# Editing an antibody against thioredoxin

The target, thioredoxin: MIIRVFGMGCKKCTETYENVKKALEELEINAEIKKIMDLNEISEWVLMTPAVSFDDDIIFEGKVPSILEVKKELEMYLKR

The starting antibody Fv: VH: EVQLQESGPSLVKPSQTLSLTCSVTGVSITEDLWNWIRKFPGNKFEYMGYIDNNGKTYYNPSLKSRISFTRDTSKNQFYLKLNSVTTEDTATYYCAILFGNIWGAGTTVTVSS VL: DVVMTQSPVSLPVSLGDQASISCRSSQSLLNKHGKTMLHWFLQKPGQSPKLLIYKVSNRASGVPDRFSGSGSGTDFTFKISRVEAEDLGVYFCFQTLKLPLTFGGGTKLEIK

Computed backbone of the complex, before any changes:
């Protein structure tokens, strides 16, 4: 699976990336994390940043998710 | 808490240059994309353009020959200049964050002799 | 530019009524990633705009569930299930698919 973290490198966007990375480590999930920092690409996906997608589904938008929130959404997503 | 405040003249004469300032608190202007939007009498909004976190600009083609944006990162401010104004430029001017729902309160500018 | 057409221009209601506002775009607002970039905000007199609904149907933080949005392609609807006095003001749709960003002409929600 591919996880995207959207944002232009702000403090909230960096925290979001770290929380996603930590959640993956705690669940022992192998996933590719992409930082999407290009304005044109960000605006094609979301209105608000920071944001996180699992594959093509926007899971968080306009908030910094906690590690727990990310883990919960990952478990739900992988369960199908 | 992030706040945006517009400031500048409330009255400008035709053919002059309108200069506005957006003052930002709670976040660095190098961390987001900063927009100018105006609202004409009659509830008509017009997107004017943006200045991004690196200082690059986009201008609405309807304004591009008359408009420029600049910034001062040390003051955490960004600026609008609109040249050769007419009475049709009378509006409330807002600064805003593109990737959020944060707008300034707006400043009303009247262009009149 | 993407033309946004809103109706009605004025919507008189009684408190507790349902309100419904239409927005149409001159072209589809669906992008290549399957996201529809149509949003709604409210401006109350003397206040700055406040985002209510983004990407058709998502409520912004703190927005009550009596506000909802629906639609696809070029046709969109915003609804208030039970109008309260604090809901009065002018409602706007806008699109972020293409620059320049463009806005509907507004719908004034007022007490009859």
């Amino acid at each position: 699976m591919i996880i995207r973290v959207f944002g232009m490198g702000c403090k909230k966007c960096t925290e979001t990336y770290e929380n996603v990375k930590k959640a993956l480590e705690e669940l022992e999930i192998n996933a590719e994390i992409k930082k999407i920092m290009d304005l044109n690409e960000i605006s094609e996906w979301v209105l608000m940043t920071p944001a996180v997608s699992f594959d093509d589904d926007i899971i968080f938008e306009g908030k910094v998710p906690s590690i727990l929130e990310v883990k919960k959404e990952l478990e739900m997503y992988l369960k199908r | 808490e992030v706040q945006l405040q517009e400031s500048g003249p409330s009255l400008v004469k035709p053919s002059q240059t309108l200069s506005l300032t957006c003052s930002v608190t709670g976040v660095s202007i190098t961390e987001d994309l900063w927009n100018w939007i105006r609202k004409f009498p009659g509830n008509k909004f017009e997107y004017m353009g943006y200045i991004d976190n690196n200082g690059k600009t986009y201008y609405n083609p309807s304004l591009k020959s008359r408009i420029s944006f600049t910034r001062d990162t040390s003051k955490n401010q960004f600026y609008l200049k609109l040249n050769s104004v007419t009475t049709e430029d009378t509006a409330t001017y807002y600064c805003a964050i593109l990737f959020g729902n944060i707008w300034g309160a707006g400043t009303t500018v009247t262009v009149s002799s | 530019d993407v033309v946004m057409t809103q109706s009605p221009v004025s919507l008189p209601v009684s408190l507790g009524d349902q309100a419904s506002i239409s927005c149409r775009s001159s072209q589809s607002l669906l992008n290549k990633h399957g996201k529809t970039m149509l949003h709604w905000f409210l401006q109350k007199p003397g206040q700055s705009p406040k985002l209510l609904i983004y990407k058709v149907s998502n409520r912004a933080s703190g927005v009550p569930d009596r506000f909802s949005g629906s639609g696809s392609g070029t046709d969109f609807t915003f609804k208030i299930s039970r109008v309260e006095a604090e809901d009065l003001g002018v409602y706007f749709c806008f699109q972020t698919l293409k620059l320049p960003l463009t806005f509907g002409g507004g719908t004034k929600l007022e007490i009859k």

The site spans target loop residues M8 to C10 and V46 to T49, helical L39 and S43 to W45, and strand residues I58 and E61. Numbering is sequential along each chain, and binder residues are labelled heavy or light.

All structures and binding outcomes here are predicted, not measured. Each variant is compared with its parent, the best design so far, which changes only when a variant beats it.

## Heavy L33Y, heavy F99G and light N31F

Heavy L33 touches target L39. Heavy F99 lies against target M8, L39, I42, M48 and T49, and light N31 hydrogen-bonds to target E44's backbone. Do these edits affect binding?

They seem to: predicted binding weakens greatly. No reliable pose emerges, so the cause cannot be traced.

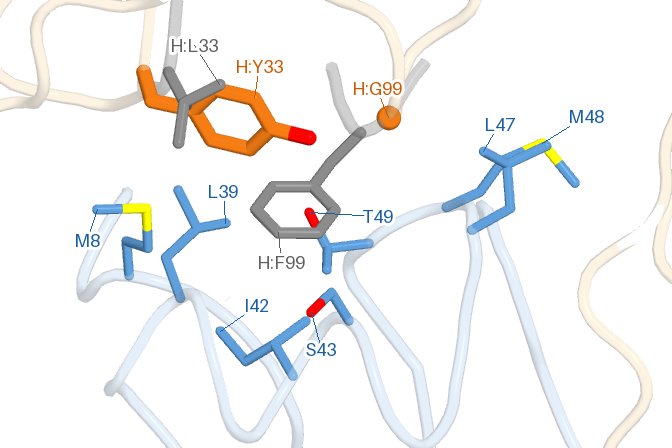
Heavy F99G and L33Y near target L39, M48 and T49, with old side chains gray, new ones orange and target residues blue. Only one of the repeated predictions is pictured each time, with dashes for its possible hydrogen bonds; only those that persist from model to model count as bonds in the text.

## Light H33Y

Light H33, in CDR-L1, touches and hydrogen-bonds to target E44 and W45. How does a tyrosine fare here?

It is predicted to fare worse, and its pose is uncertain. The larger ring may be unable to reproduce histidine's bonding geometry.

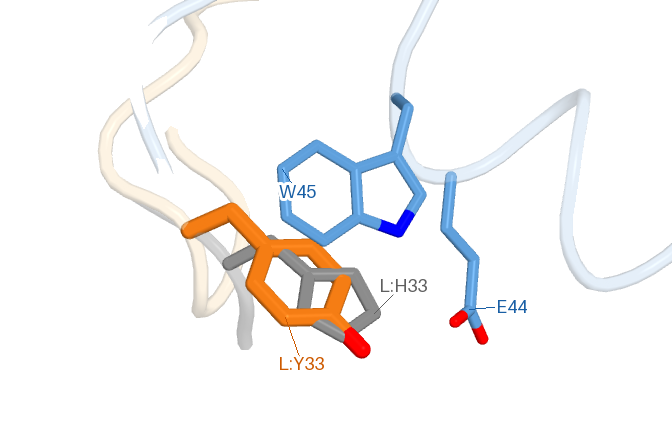
Light H33Y beside target E44 and W45.

## Heavy L98F

Heavy L98, in CDR-H3, only grazes target L39 and L47. Is phenylalanine an improvement or a regression?

A predicted improvement, and this becomes the parent. The ring settles against target L39, I42 and L47, probably filling hydrophobic space that leucine leaves open. Neighboring heavy F99 gives up target M8, L39 and I42.

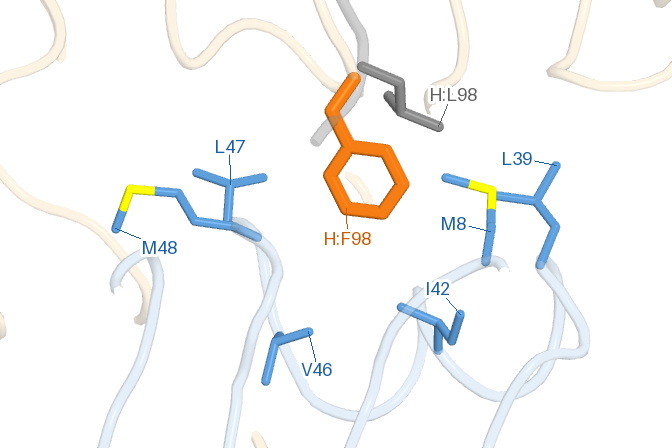
Heavy L98F among target L39, I42 and L47.

## Heavy N53Y and heavy F98L

Heavy N53 touches target M8, while heavy F98 covers target L39, I42 and L47. Which way does binding move?

Downward, in the prediction. The tyrosine still meets target M8, but leucine merely brushes target L47. Undoing the previous gain is a plausible cause, though tyrosine may contribute.

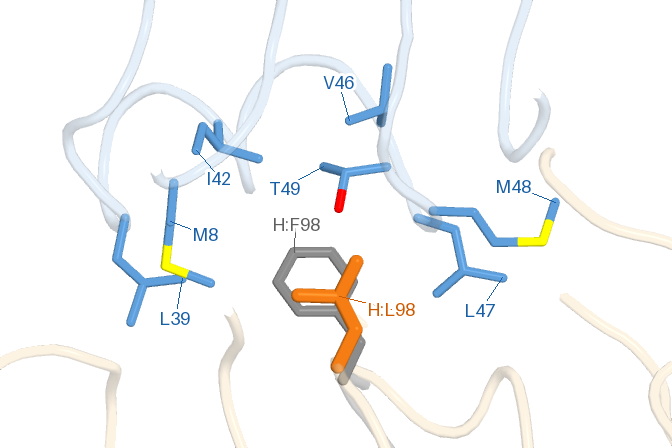
Heavy F98L near target L39, I42 and L47.

## Light T96Y

Light T96, in CDR-L3, scarcely reaches target L47. Does tyrosine impair binding?

Yes, modelled binding suffers. The ring gains target S43 and L47, while heavy D32 loses target M8. The added bulk may shift the fit, but the contacts give no clear explanation.

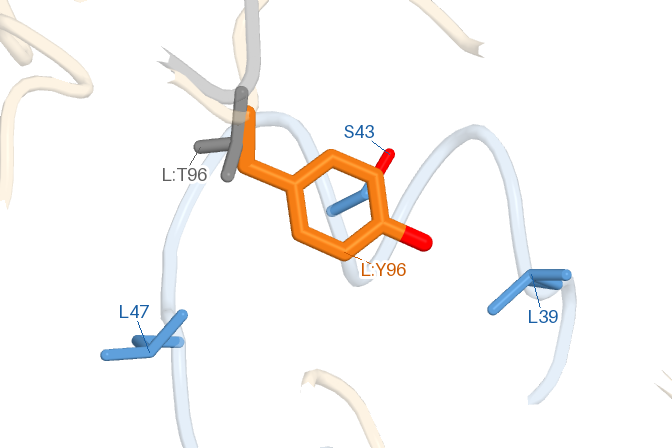
Light T96Y near target S43 and L47.

## Heavy E31M, heavy F99S and light H39S

Heavy E31 touches target C10, heavy F99 now meets target S43, and light H39 rests against target L47. Would these edits make a stronger or weaker binder?

Much weaker, by prediction. Methionine keeps target C10, but the heavy serine makes only glancing contact and the light serine nothing steady. Removing both rings probably leaves the interface underfilled.

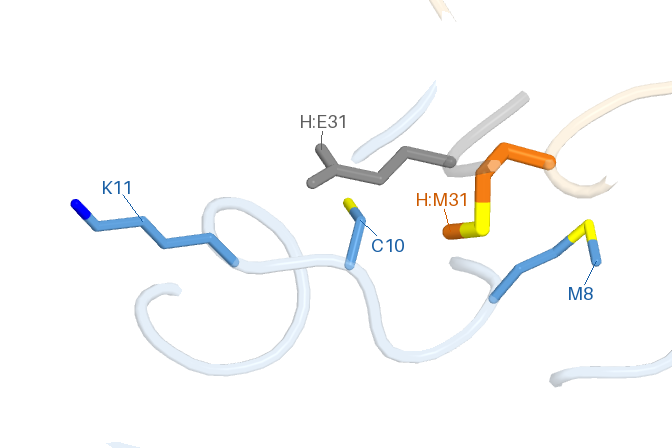
Heavy E31M near target M8, C10 and K11.

## Heavy D32N and heavy N53F

Heavy D32 and N53 both touch target M8. Does changing them affect binding?

It seems to: computed binding weakens. Phenylalanine keeps target M8, asparagine largely lets go, and light H33 loses its hydrogen bond to target W45. Neither edit can be singled out.

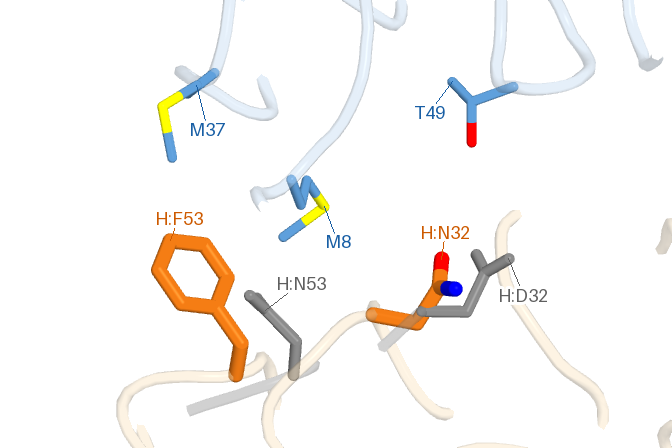
Heavy N53F and D32N near target M8.

## Heavy S28D

Heavy S28, in CDR-H1, has no lasting target contact. How does aspartate fare?

About equally, in the model, so the parent stays. Aspartate also finds no partner, which probably explains why its charge matters little.

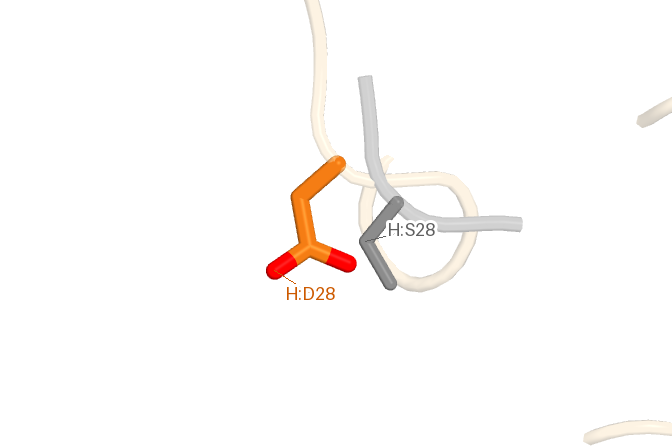
Heavy S28D, with no target residue close enough to draw.

## Light N31H

Light N31 hydrogen-bonds to target E44's backbone. Is histidine an improvement or a regression?

A large predicted regression. Histidine touches and hydrogen-bonds to target E44, but the backbone bond disappears and light H33 loses its hold on that glutamate. A ring here may disrupt an arrangement that compact asparagine supports.

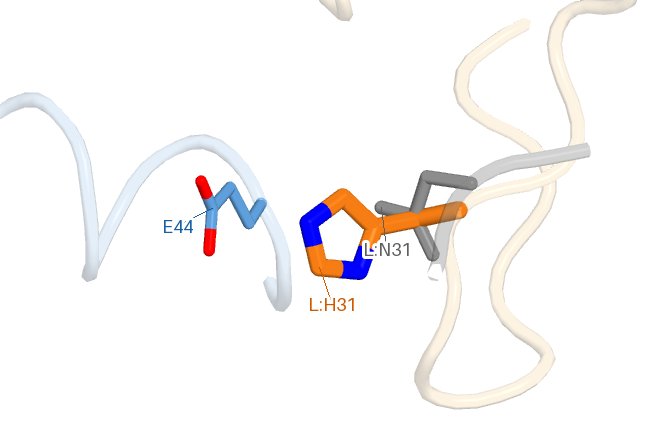
Light N31H beside target E44.

## Heavy F98I

Heavy F98 lies against target L39, I42 and L47. Which way does isoleucine move binding?

Downward, as computed. Isoleucine only skims target L47, and new contacts from heavy F99 do not compensate. Like leucine, it is hydrophobic but apparently lacks the ring's reach.

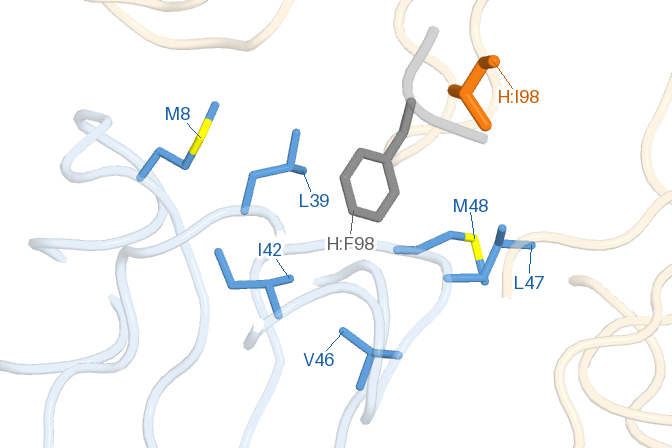
Heavy F98I among target L39, I42 and L47.

## Light K35I and light M37W

In CDR-L1, light K35 touches target W45 and hydrogen-bonds to target D56's backbone, while light M37 grazes target S43, E44 and V46. Do these edits impair binding?

No, predicted binding improves, and both carry forward. Isoleucine keeps target W45 without the D56 bond, and tryptophan spreads along target S43 to L47. That broad coverage is a likely benefit, although neither edit is tested alone.

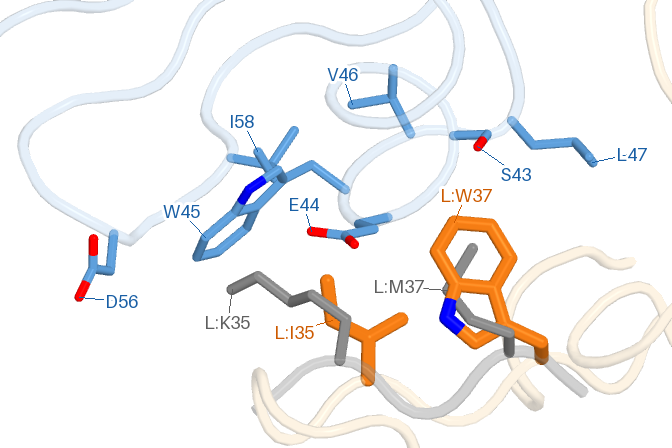
Light M37W and K35I near target S43 to L47 and D56.

## Heavy N53S, heavy F99M and heavy N101D

Heavy N53 touches target M8 and heavy F99 meets target S43, while heavy N101 has no steady partner. Would this variant bind more strongly or weakly?

More weakly, the model suggests. Serine and methionine make only faint contacts. Aspartate reaches target M48, but a charge may suit that nonpolar neighbor poorly.

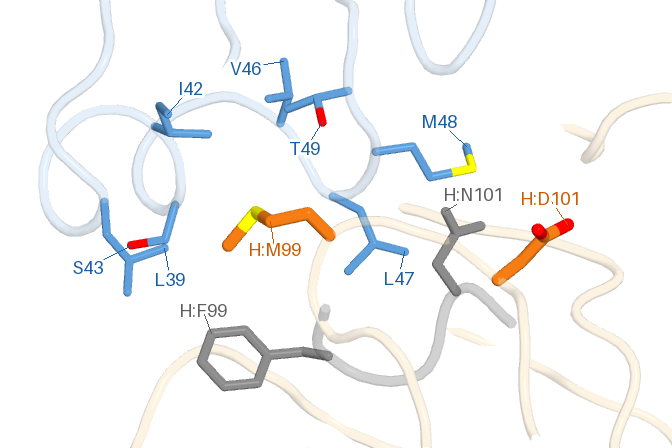
Heavy F99M and N101D near target S43, L47, M48 and T49, with the old binder laid onto the new pose.

## Heavy D52N and light Y54R

Heavy D52 makes no consistent contact, while framework residue light Y54 lies across target L47, M48 and E61. Do these edits affect binding?

They seem to: predicted binding falls sharply. Asparagine brushes target L39. Arginine keeps target L47 and forms a salt bridge with E61, but loses M48. Charge may be a poor exchange for the ring, though the heavy edit could share responsibility.

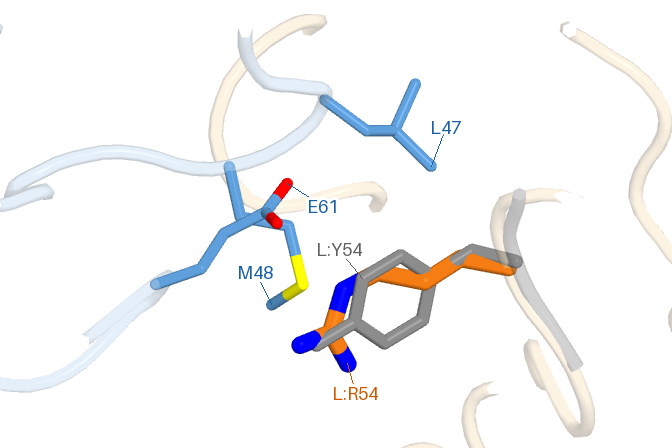
Light Y54R near target L47, M48 and E61.

## Heavy L33I, heavy F98L and heavy F99D

Heavy L33 touches target L39, heavy F98 now only grazes target L47, and heavy F99 meets target S43. How does this variant fare?

Worse, by prediction. Isoleucine adds target M8, leucine skims M48, and aspartate touches M48 and hydrogen-bonds to T49. These gains may not repay removing both CDR-H3 rings and partly burying a charge.

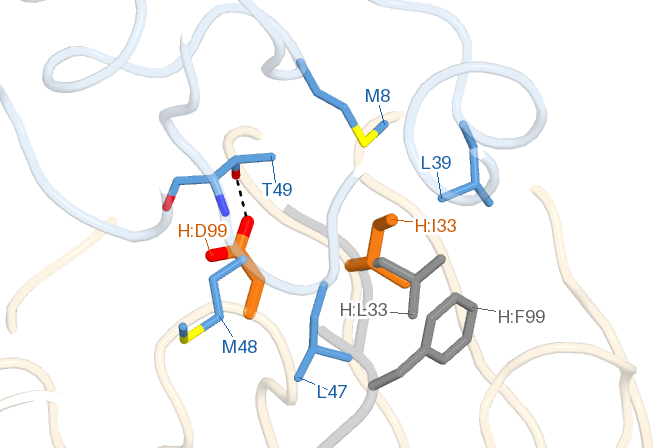
Heavy F99D and L33I near target M8, L39, M48 and T49, with the old binder laid onto the new pose.

## Heavy F99Y and light I35K

Heavy F99 touches target S43, and light I35 touches target W45. Is this pair an improvement or a regression?

A modelled regression. Lysine regains the bond to target D56's backbone, while tyrosine only brushes target S43 and L47. Either the added hydroxyl or the restored charge could be responsible.

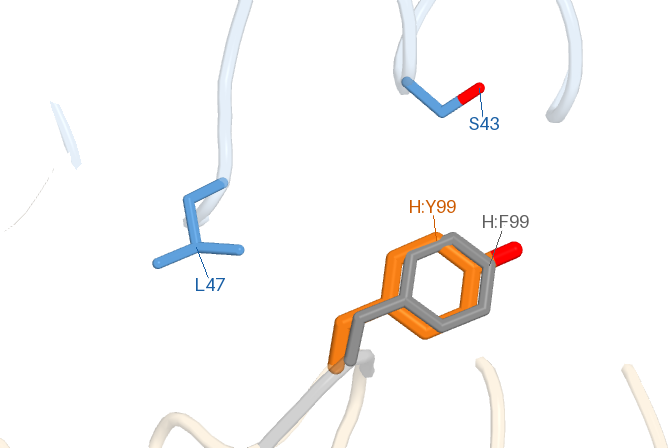
Heavy F99Y near target S43 and L47.

## Light Y54K

Light Y54 covers target L47, M48 and E61. Which way does lysine move binding?

Downward, in the prediction. Lysine forms a salt bridge with target E61 but abandons L47 and M48. As with arginine, nonpolar coverage seems worth more than the ion pair, perhaps because light K55 already supplies one to target E61.

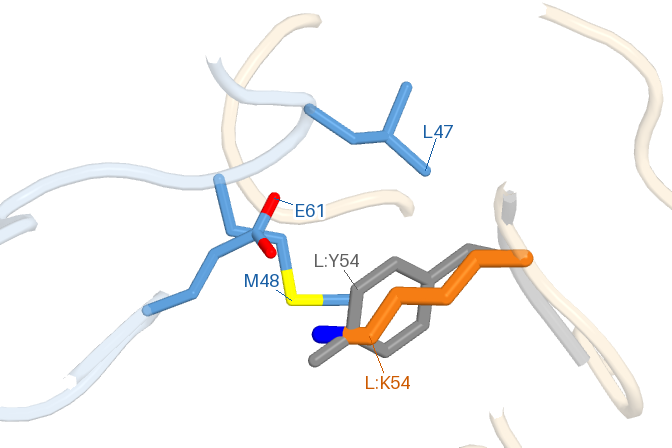
Light Y54K near target L47, M48 and E61.

## Heavy E31D, heavy N101A and light A60M

Heavy E31 touches target C10, while heavy N101 and light A60 have no steady partners. Do these edits impair binding?

No, computed binding improves, and this becomes the parent. Aspartate keeps target C10. Alanine and methionine both meet target M48, and heavy F98 now lies against target M48 and T49. A nonpolar enclosure for M48 plausibly helps, though the edits' contributions cannot be separated.

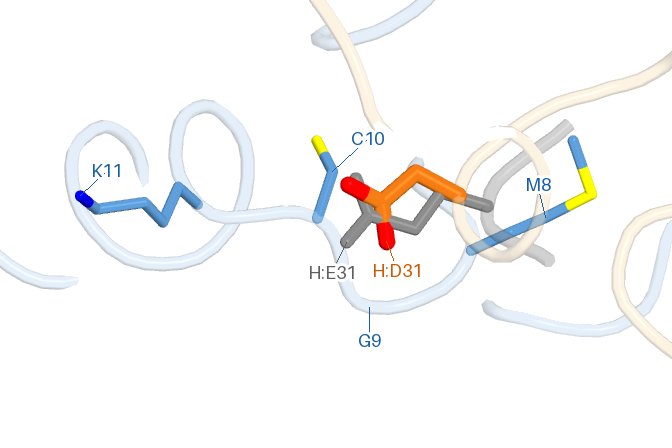
Heavy E31D near target M8 to K11.

## Heavy Y50K, heavy F98R and heavy F99L

Heavy Y50 grazes target L39, heavy F98 touches target M48 and T49, and heavy F99 brushes target L47. Would these edits make a stronger or weaker binder?

Weaker, as modelled. Arginine hydrogen-bonds to target L47's backbone, but lysine and leucine find no lasting partners. Heavy A101 loses target M48, and light H39 loses target L47. Trading rings for charges probably suits this hydrophobic surface poorly.

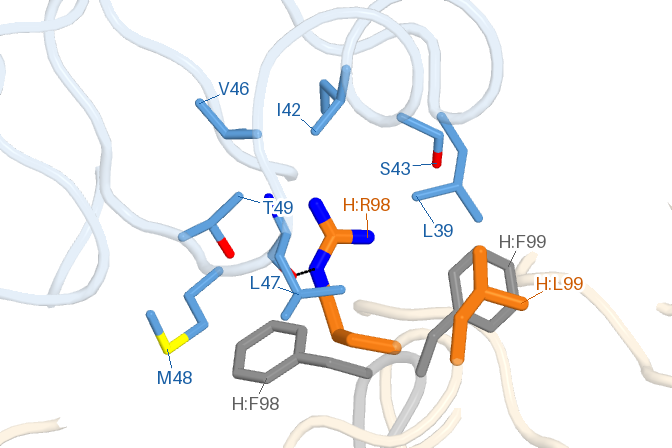
Heavy F98R and F99L near target L47, M48 and T49.

## What this target wants from a binder

The best design carries heavy E31D, L98F and N101A with light K35I, M37W and A60M. It is predicted to bind far better than the start, with a confidently modelled interface.

Its sequence: VH: EVQLQESGPSLVKPSQTLSLTCSVTGVSITDDLWNWIRKFPGNKFEYMGYIDNNGKTYYNPSLKSRISFTRDTSKNQFYLKLNSVTTEDTATYYCAIFFGAIWGAGTTVTVSS VL: DVVMTQSPVSLPVSLGDQASISCRSSQSLLNKHGITWLHWFLQKPGQSPKLLIYKVSNRMSGVPDRFSGSGSGTDFTFKISRVEAEDLGVYFCFQTLKLPLTFGGGTKLEIK

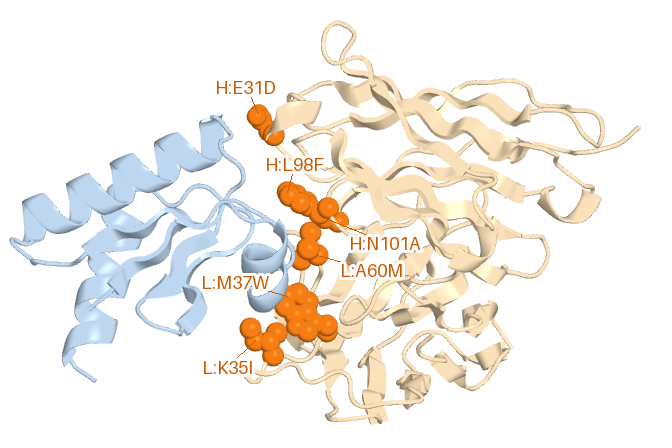
The whole final complex, with the target pale blue, the binder pale orange and side chains that differ from the start as orange spheres.

The predictions favor aromatic and nonpolar cover over target V46 to T49. Phenylalanine at heavy 98 and tyrosine at light 54 have the clearest support, from single edits. Light W37 and H39 flank target L47, while heavy A101 and light M60 meet target M48, though these are tested only in combinations. Heavy F99 also seems worth keeping: every variant replacing it does worse, albeit always alongside other edits.

Around target E44 and W45, the predictions favor precise polar contacts from light N31 and H33, with nonpolar light I35 against W45. Light K32 and K55 supply salt bridges to target E44 and E61, respectively. At the other edge, modest polar side chains at heavy 31 and 53 meet target C10 and M8.

The predictions argue against bulkier side chains at light 31, 33 and 96, smaller aliphatic ones at heavy 98, and swapping rings for charges beside target L47 and M48, even when that adds a hydrogen bond or salt bridge.